# A minibinder at the active site of an Anaerolineales thioredoxin

The target, thioredoxin from Anaerolineales: MQTAPINVTNETVETAVLQANLPVLLDFWADWCPPCKMISRWLDKIAPDYANQLIIAKVDVTHDRTVADQFDVRSMPTLLWLVNGKVKYRLVEEFNEAELRTLLDSLLQDNMSTHNE

The starting design, a 70-residue minibinder: QSELEFLLRNMPRFAKWLSKRFEFLNGLEKFLTEDELEFFKEESVEEIEEMFKKFMKAMEEAIKKELEKQ

Computed backbone of the complex, before any changes:
């Protein structure tokens, strides 16, 4: 049961992200990236509210960009929404914590298969 | 895609954050969101200086790596 963001590397991305049985919010960050630190704090704060609904995963690209290259991540910060191993949404624009929560709630609603669209 | 290309692509966003931190330090808070204000109140000048040093070190290492390929 995941109640906090997990750390993902090139060695774990297949199992933890691509083969995950829940939607994954994949956060790309580097230690030289100030806005990444702010987003990381937001993700830590919201993660308990989404336990059992999605996995929040963080990828450190400071010294190894292999996972970022795999997903064509070229700017920082970047968040990806994956369902069944496929990228469904890329968030590369500015946002605040409330906007992130609203987006996640909307993405979860669309993923529930009860959505009639 | 080289490390240097990646860092250069992200330099404008880093510069924008430094500008926002400068606005905070000079009391120009009307140009900042509430979330940015809370974040900057918690973040010390030393922490921002360390991030800048890390970025510059990453740039130096990436430049050296490109020059070794020549």
């Amino acid at each position: 049961m995941q109640t906090a963001p997990i750390n993902v590397t090139n060695e774990t991305v297949e199992t933890a992200v691509l083969q995950a049985n829940l939607p994954v919010l994949l956060d790309f960050w580097a230690d030289w990236c100030p806005p990444c630190k702010m987003i990381s704090r937001w993700l830590d704060k919201i993660a308990p509210d989404y336990a059992n609904q999605l996995i929040i995963a963080k990828v450190d690209v400071t010294h190894d960009r292999t996972v970022a290259d795999q997903f064509d991540v070229r700017s920082m910060p970047t968040l990806l929404w994956l369902v069944n191993g496929k990228v469904k949404y890329r968030l590369v624009e500015e946002f605040n914590e409330a906007e992130l929560r609203t987006l996640l709630d909307s993405l979860l609603q669309d993923n529930m298969s009860t959505h009639n669209e | 895609q080289s490390e240097l290309e990646f860092l250069l692509r992200n330099m404008p966003r880093f510069a924008k954050w430094l500008s926002k931190r400068f606005e905070f330090l000079n009391g120009l808070e009307k140009f900042l969101t509430e979330d940015e204000l809370e974040f900057f109140k918690e973040e010390s000048v030393e922490e921002i200086e360390e991030m800048f040093k890390k970025f510059m070190k990453a740039m130096e290492e990436a430049i050296k790596k490109e020059l070794e390929k020549q």

The site centres on the target's Trp32-Cys33-Pro34-Pro35 stretch, a largely nonpolar ridge that continues into Met38. Beside it runs a loop from Arg74 to Met76, and charged residues such as Lys37, Arg41, Arg65 and Glu94 line the rim. The binder lays its first helix along the ridge and loop, with its other two helices on the flanks. Every structure and effect on binding here is computed from a model of the interface, not measured.

## The first helix and the face around Trp32

Honestly, the Lys16Leu mutant looks like an improvement in predicted binding. The binder's Lys16 forms a salt bridge with the target's Glu94, which leucine only grazes, and binder Phe39 also loses contact with target Arg41. These losses don't explain a gain, though exposed salt bridges are often worth little and leucine suits a helix. Leu16 is carried forward.

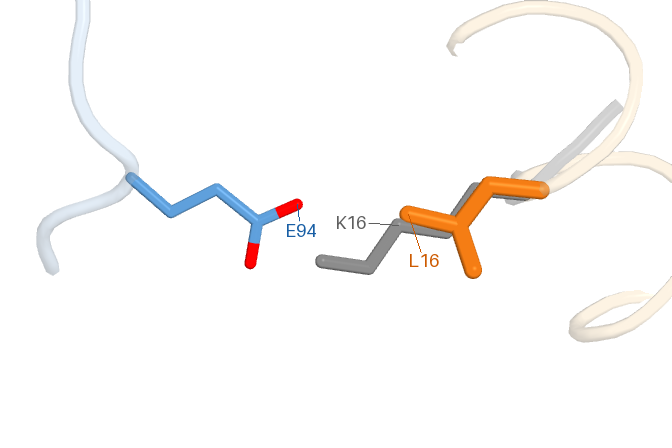
Lys16Leu beside Glu94, with the old side chain gray, the new one orange and target residues blue. The close-ups each come from a single predicted structure, whose polar contacts are dashed; the text goes by what most predictions agree on, which may be fewer bonds.

With Glu3Tyr, the binder is predicted to bind much less tightly, and Glu3 stays. The glutamate only brushes the target's Thr62 and Arg65, yet the tyrosine variant has no reliable docked position. Perhaps an acid suits the neighbouring arginine better than a bulky ring does.

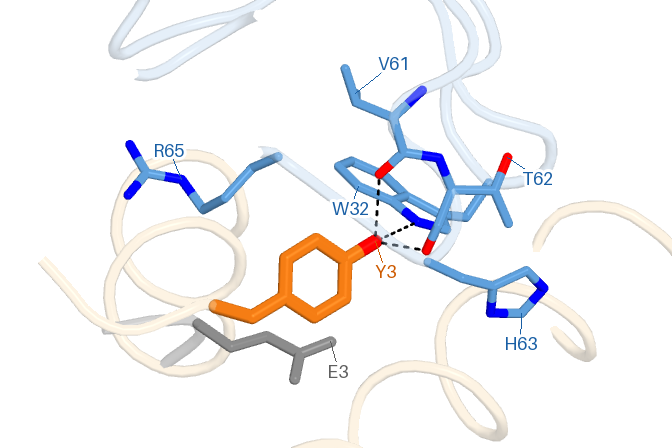
Glu3Tyr near the target's Trp32, Val61, Thr62 and Arg65.

Of the best design so far and the Phe14Met variant, the better predicted binder is the variant, by a wide margin. Phe14 has no persistent contact in the Leu16 design, whereas methionine packs against the target's Trp32 and Pro34, and binder Met51 now reaches Trp32 too. An aliphatic side chain probably fits this spot better than a rigid ring. Met14 is kept.

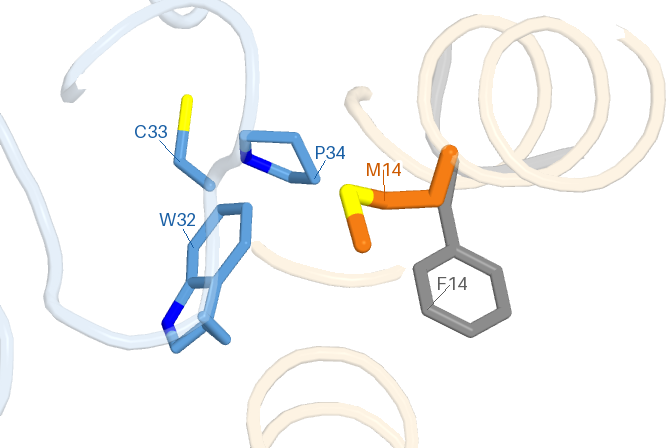
Phe14Met beside the target's Trp32, Cys33 and Pro34.

The Glu36Tyr+Phe55Ala mutant looks like a long step backward in the prediction and is dropped. Binder Glu36 hardly meets the target's Met38, while Phe55 rests on target Trp32; after both substitutions, the model cannot place the binder with confidence. Losing the ring on Trp32 is a plausible cause, but the tyrosine may contribute.

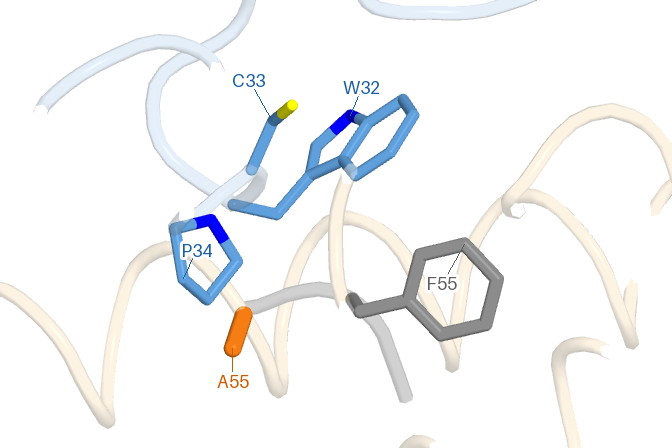
Phe55Ala overlaid on the earlier design's pose, with the target's Trp32, Cys33 and Pro34.

## The Met76 loop and the charged rim

With Arg13Thr+Arg21Phe, the binder is expected to bind more tightly, and both substitutions are carried forward. Arg13 lies against the target's Pro35 and Pro77 and hydrogen-bonds to its Met76 backbone, while threonine only skims Pro35 and Met76. Neither residue at binder position 21 holds a steady contact. The contacts don't account for the gain, and neither substitution can be credited alone.

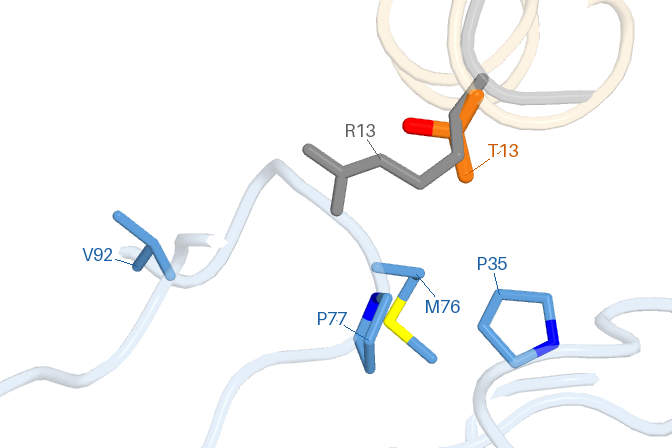
Arg13Thr near the target's Pro35, Met76, Pro77 and Val92.

Between the best design so far and the Gln1Glu variant, the prediction has no real preference, so Gln1 stays. Glutamate keeps the backbone hydrogen bond to the target's Arg65 and adds packing and a salt bridge with its Arg74. At a presumably mobile chain end, that pairing may be worth little.

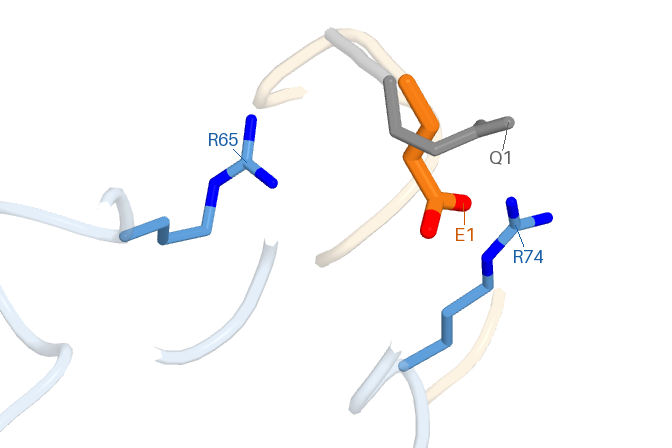
Gln1Glu with the target's Arg65 and Arg74.

The Leu7Ile+Glu42Pro mutant looks like a step backward in computed binding and is set aside. Binder position 7 loses its packing on the target's Trp32, and position 42 its salt bridge with target Arg41. Elsewhere, binder Asn10 stops packing on Met76 and Glu43 loses its bridge to Lys37, while Thr13 and Trp17 gain contacts with the target's Pro35 and Glu94, respectively. The interface seems to shift, and either the branched isoleucine or the helix-breaking proline could be responsible.

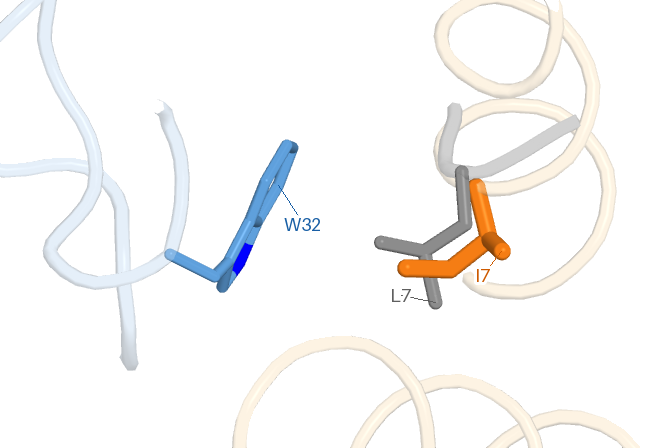
Leu7Ile beside the target's Trp32.

With Arg9Lys, the binder appears in the model to bind about as tightly, and Arg9 remains. Both side chains lie against the target's Arg74, but lysine avoids the close approach of like charges. That repulsion is probably mild in water.

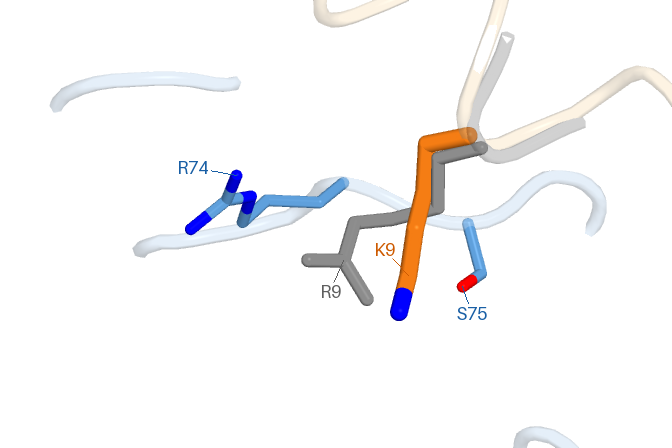
Arg9Lys near the target's Arg74 and Ser75.

## Pro34, Pro35 and the Glu94 side

Of the best design so far and the Trp17Phe+Asp35Pro variant, the former is by far the better predicted binder, and it stands. The binder's Trp17 covers the target's Pro34, Pro35 and Met38, and its Asp35 touches target Trp42. The variant finds no dependable binding position. A smaller ring, a proline in the second helix, or both could be the cause.

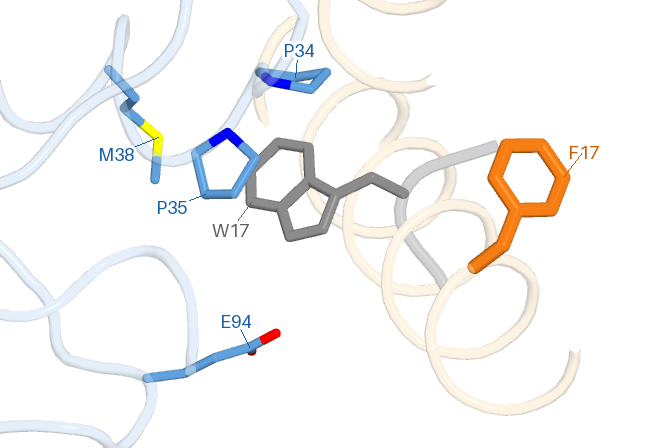
Trp17Phe overlaid on the earlier design's pose, with the target's Pro34, Pro35, Met38 and Glu94.

The Leu16Met mutant looks like a wash computationally, so Leu16 stays. Like leucine, methionine scarcely reaches the target's Glu94. Both are nonpolar and comfortable in a helix, which may be all this position needs.

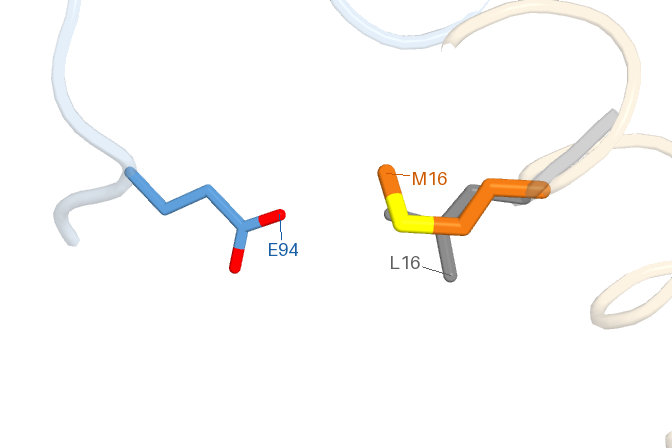
Leu16Met beside the target's Glu94.

With Trp17Lys, the binder is predicted to bind far less tightly, and the tryptophan is retained. Lysine still touches the target's Pro35 and gains a salt bridge with its Glu94, but gives up Pro34 and Met38. A charge pair on the rim seems a poor trade for covering that nonpolar patch.

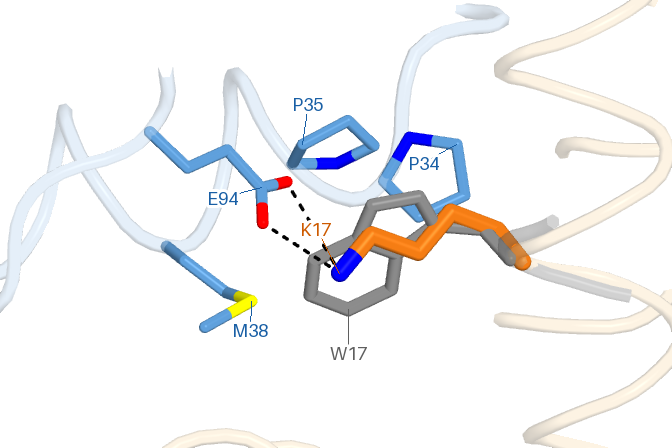
Trp17Lys among the target's Pro34, Pro35, Met38 and Glu94.

Comparing the best design so far with the Trp17Ile variant, the model strongly prefers the existing design. Isoleucine keeps both target prolines but, like lysine, misses Met38. Being nonpolar is apparently not enough; the position seems to need the breadth of the indole ring.

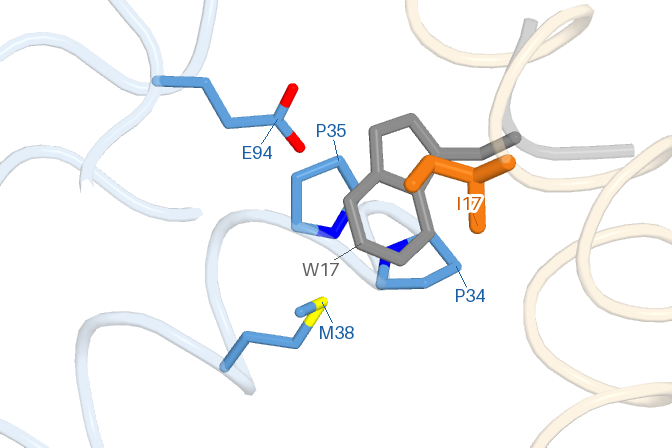
Trp17Ile among the target's Pro34, Pro35, Met38 and Glu94.

## The Met38 helix and the flanks of Trp32

The Phe39Trp mutant looks about even in predicted binding, and Phe39 stays. Tryptophan keeps the packing on the target's Pro34, Lys37 and Met38 and extends to its Arg41, while binder Glu43 loses its salt bridge with Lys37. Either aromatic ring seems to serve.

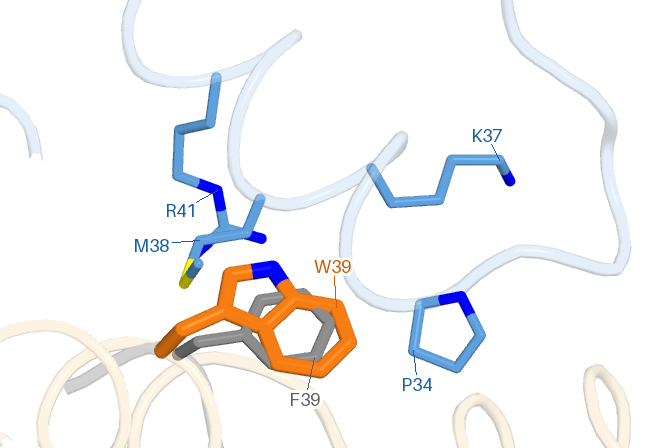
Phe39Trp against the target's Pro34, Lys37, Met38 and Arg41.

With Phe55Ile, the binder is expected to bind less tightly, so the phenylalanine is kept. Isoleucine still touches the target's Trp32, and binder Met14 even gains contacts with target Cys33 and Pro35. The contacts alone don't explain the loss, but an aromatic ring may make the better partner for tryptophan.

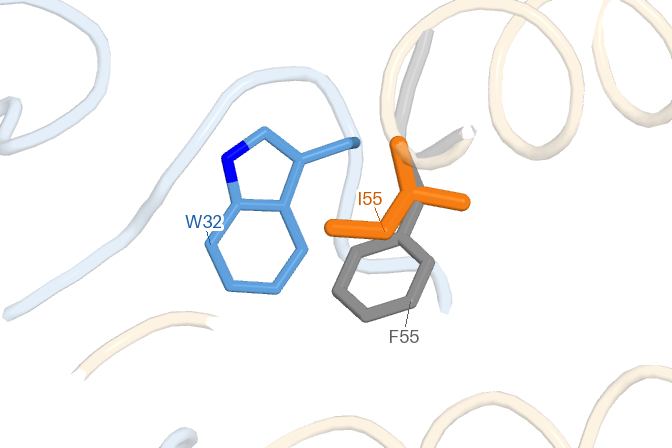
Phe55Ile beside the target's Trp32.

Of the best design so far and the Phe39Arg variant, the former is the much better predicted binder and is retained. Phenylalanine sits on the target's Pro34, Lys37 and Met38, whereas arginine leaves the binder's placement uncertain. It would put a positive charge on a nonpolar patch next to the target's Lys37 and Arg41, probably a poor match on both counts.

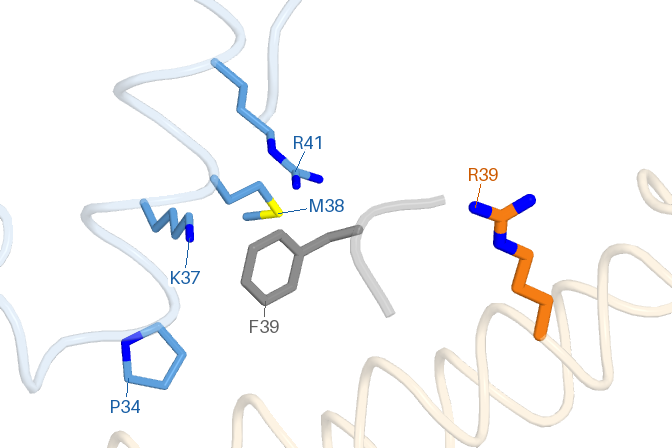
Phe39Arg overlaid on the earlier design's pose, with the target's Pro34, Lys37, Met38 and Arg41.

Honestly, the Asp35Glu mutant looks like a wash in the prediction, and Asp35 remains. The longer acid keeps the contact with the target's Trp42 and also reaches its Asn96, a peripheral addition that seems to matter little.

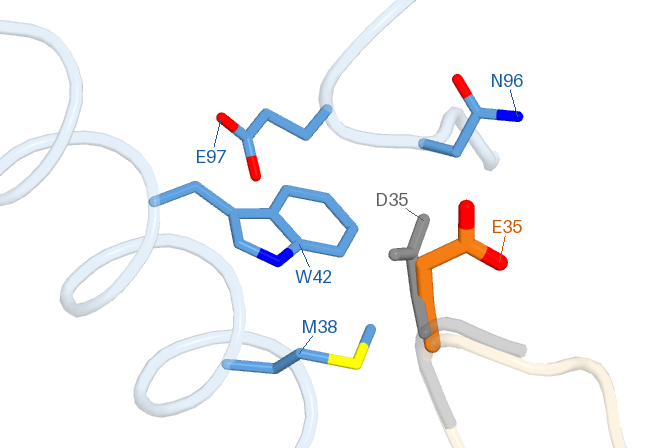
Asp35Glu near the target's Met38, Trp42, Asn96 and Glu97.

With Met14Ile, the binder is modelled to bind about as tightly, so Met14 stays. Isoleucine keeps the target's Trp32 but loses its Pro34, while binder Met51 picks up target Cys33. Methionine and isoleucine both reach Trp32 where phenylalanine does not, which suggests this is the contact that counts.

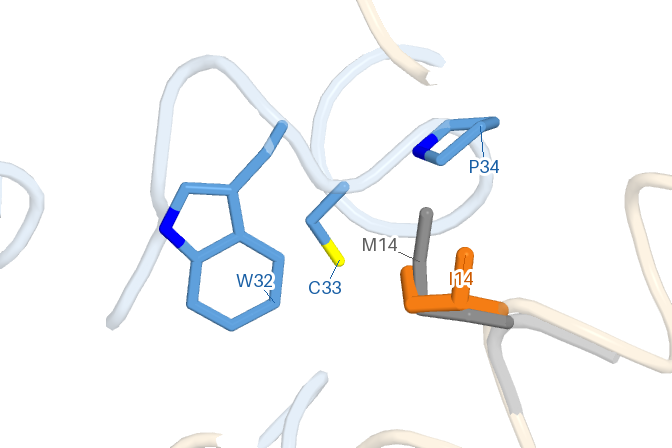
Met14Ile beside the target's Trp32, Cys33 and Pro34.

## The whole interface

The best design overall carries Arg13Thr+Phe14Met+Lys16Leu+Arg21Phe. It is predicted to bind far better than the starting design, with a confidently modelled interface.

Its sequence: QSELEFLLRNMPTMALWLSKFFEFLNGLEKFLTEDELEFFKEESVEEIEEMFKKFMKAMEEAIKKELEKQ

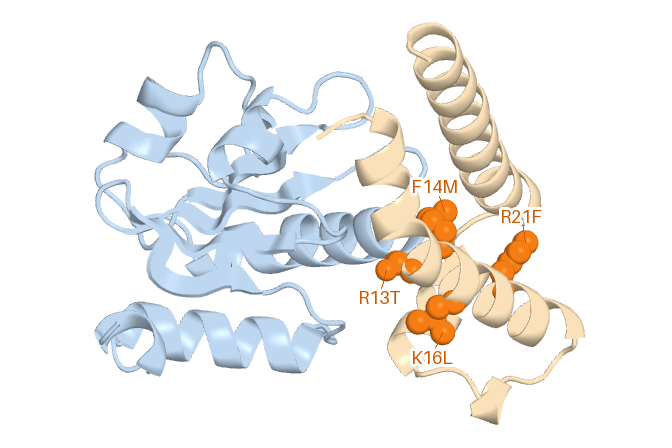
The final complex, with the target pale blue, the binder pale orange and side chains that differ from the start as orange spheres.

The predictions favor a binder that encloses the target's nonpolar ridge. Binder Phe6, Leu7, Met14, Met51 and Phe55 gather around Trp32, with methionine or isoleucine preferred at 14 and phenylalanine at 55. Over the target's Pro34, Pro35 and Met38, they favor tryptophan at binder position 17, alongside phenylalanine or tryptophan at 39. Binder Asn10 hydrogen-bonds to the backbone of target Arg74 and Met76, although no variant tests it.

On the rim, leucine or methionine suits position 16, and Glu3, which pairs with the target's Arg65 in the final model, is favored over tyrosine. Extra rim contacts from positions 1 and 35 bring no clear predicted gain. The substitutions to avoid are those that shrink the side chain at 17 or put a positive charge at 17 or 39. Prolines in the second helix are also suspect, though each is tested only alongside another substitution.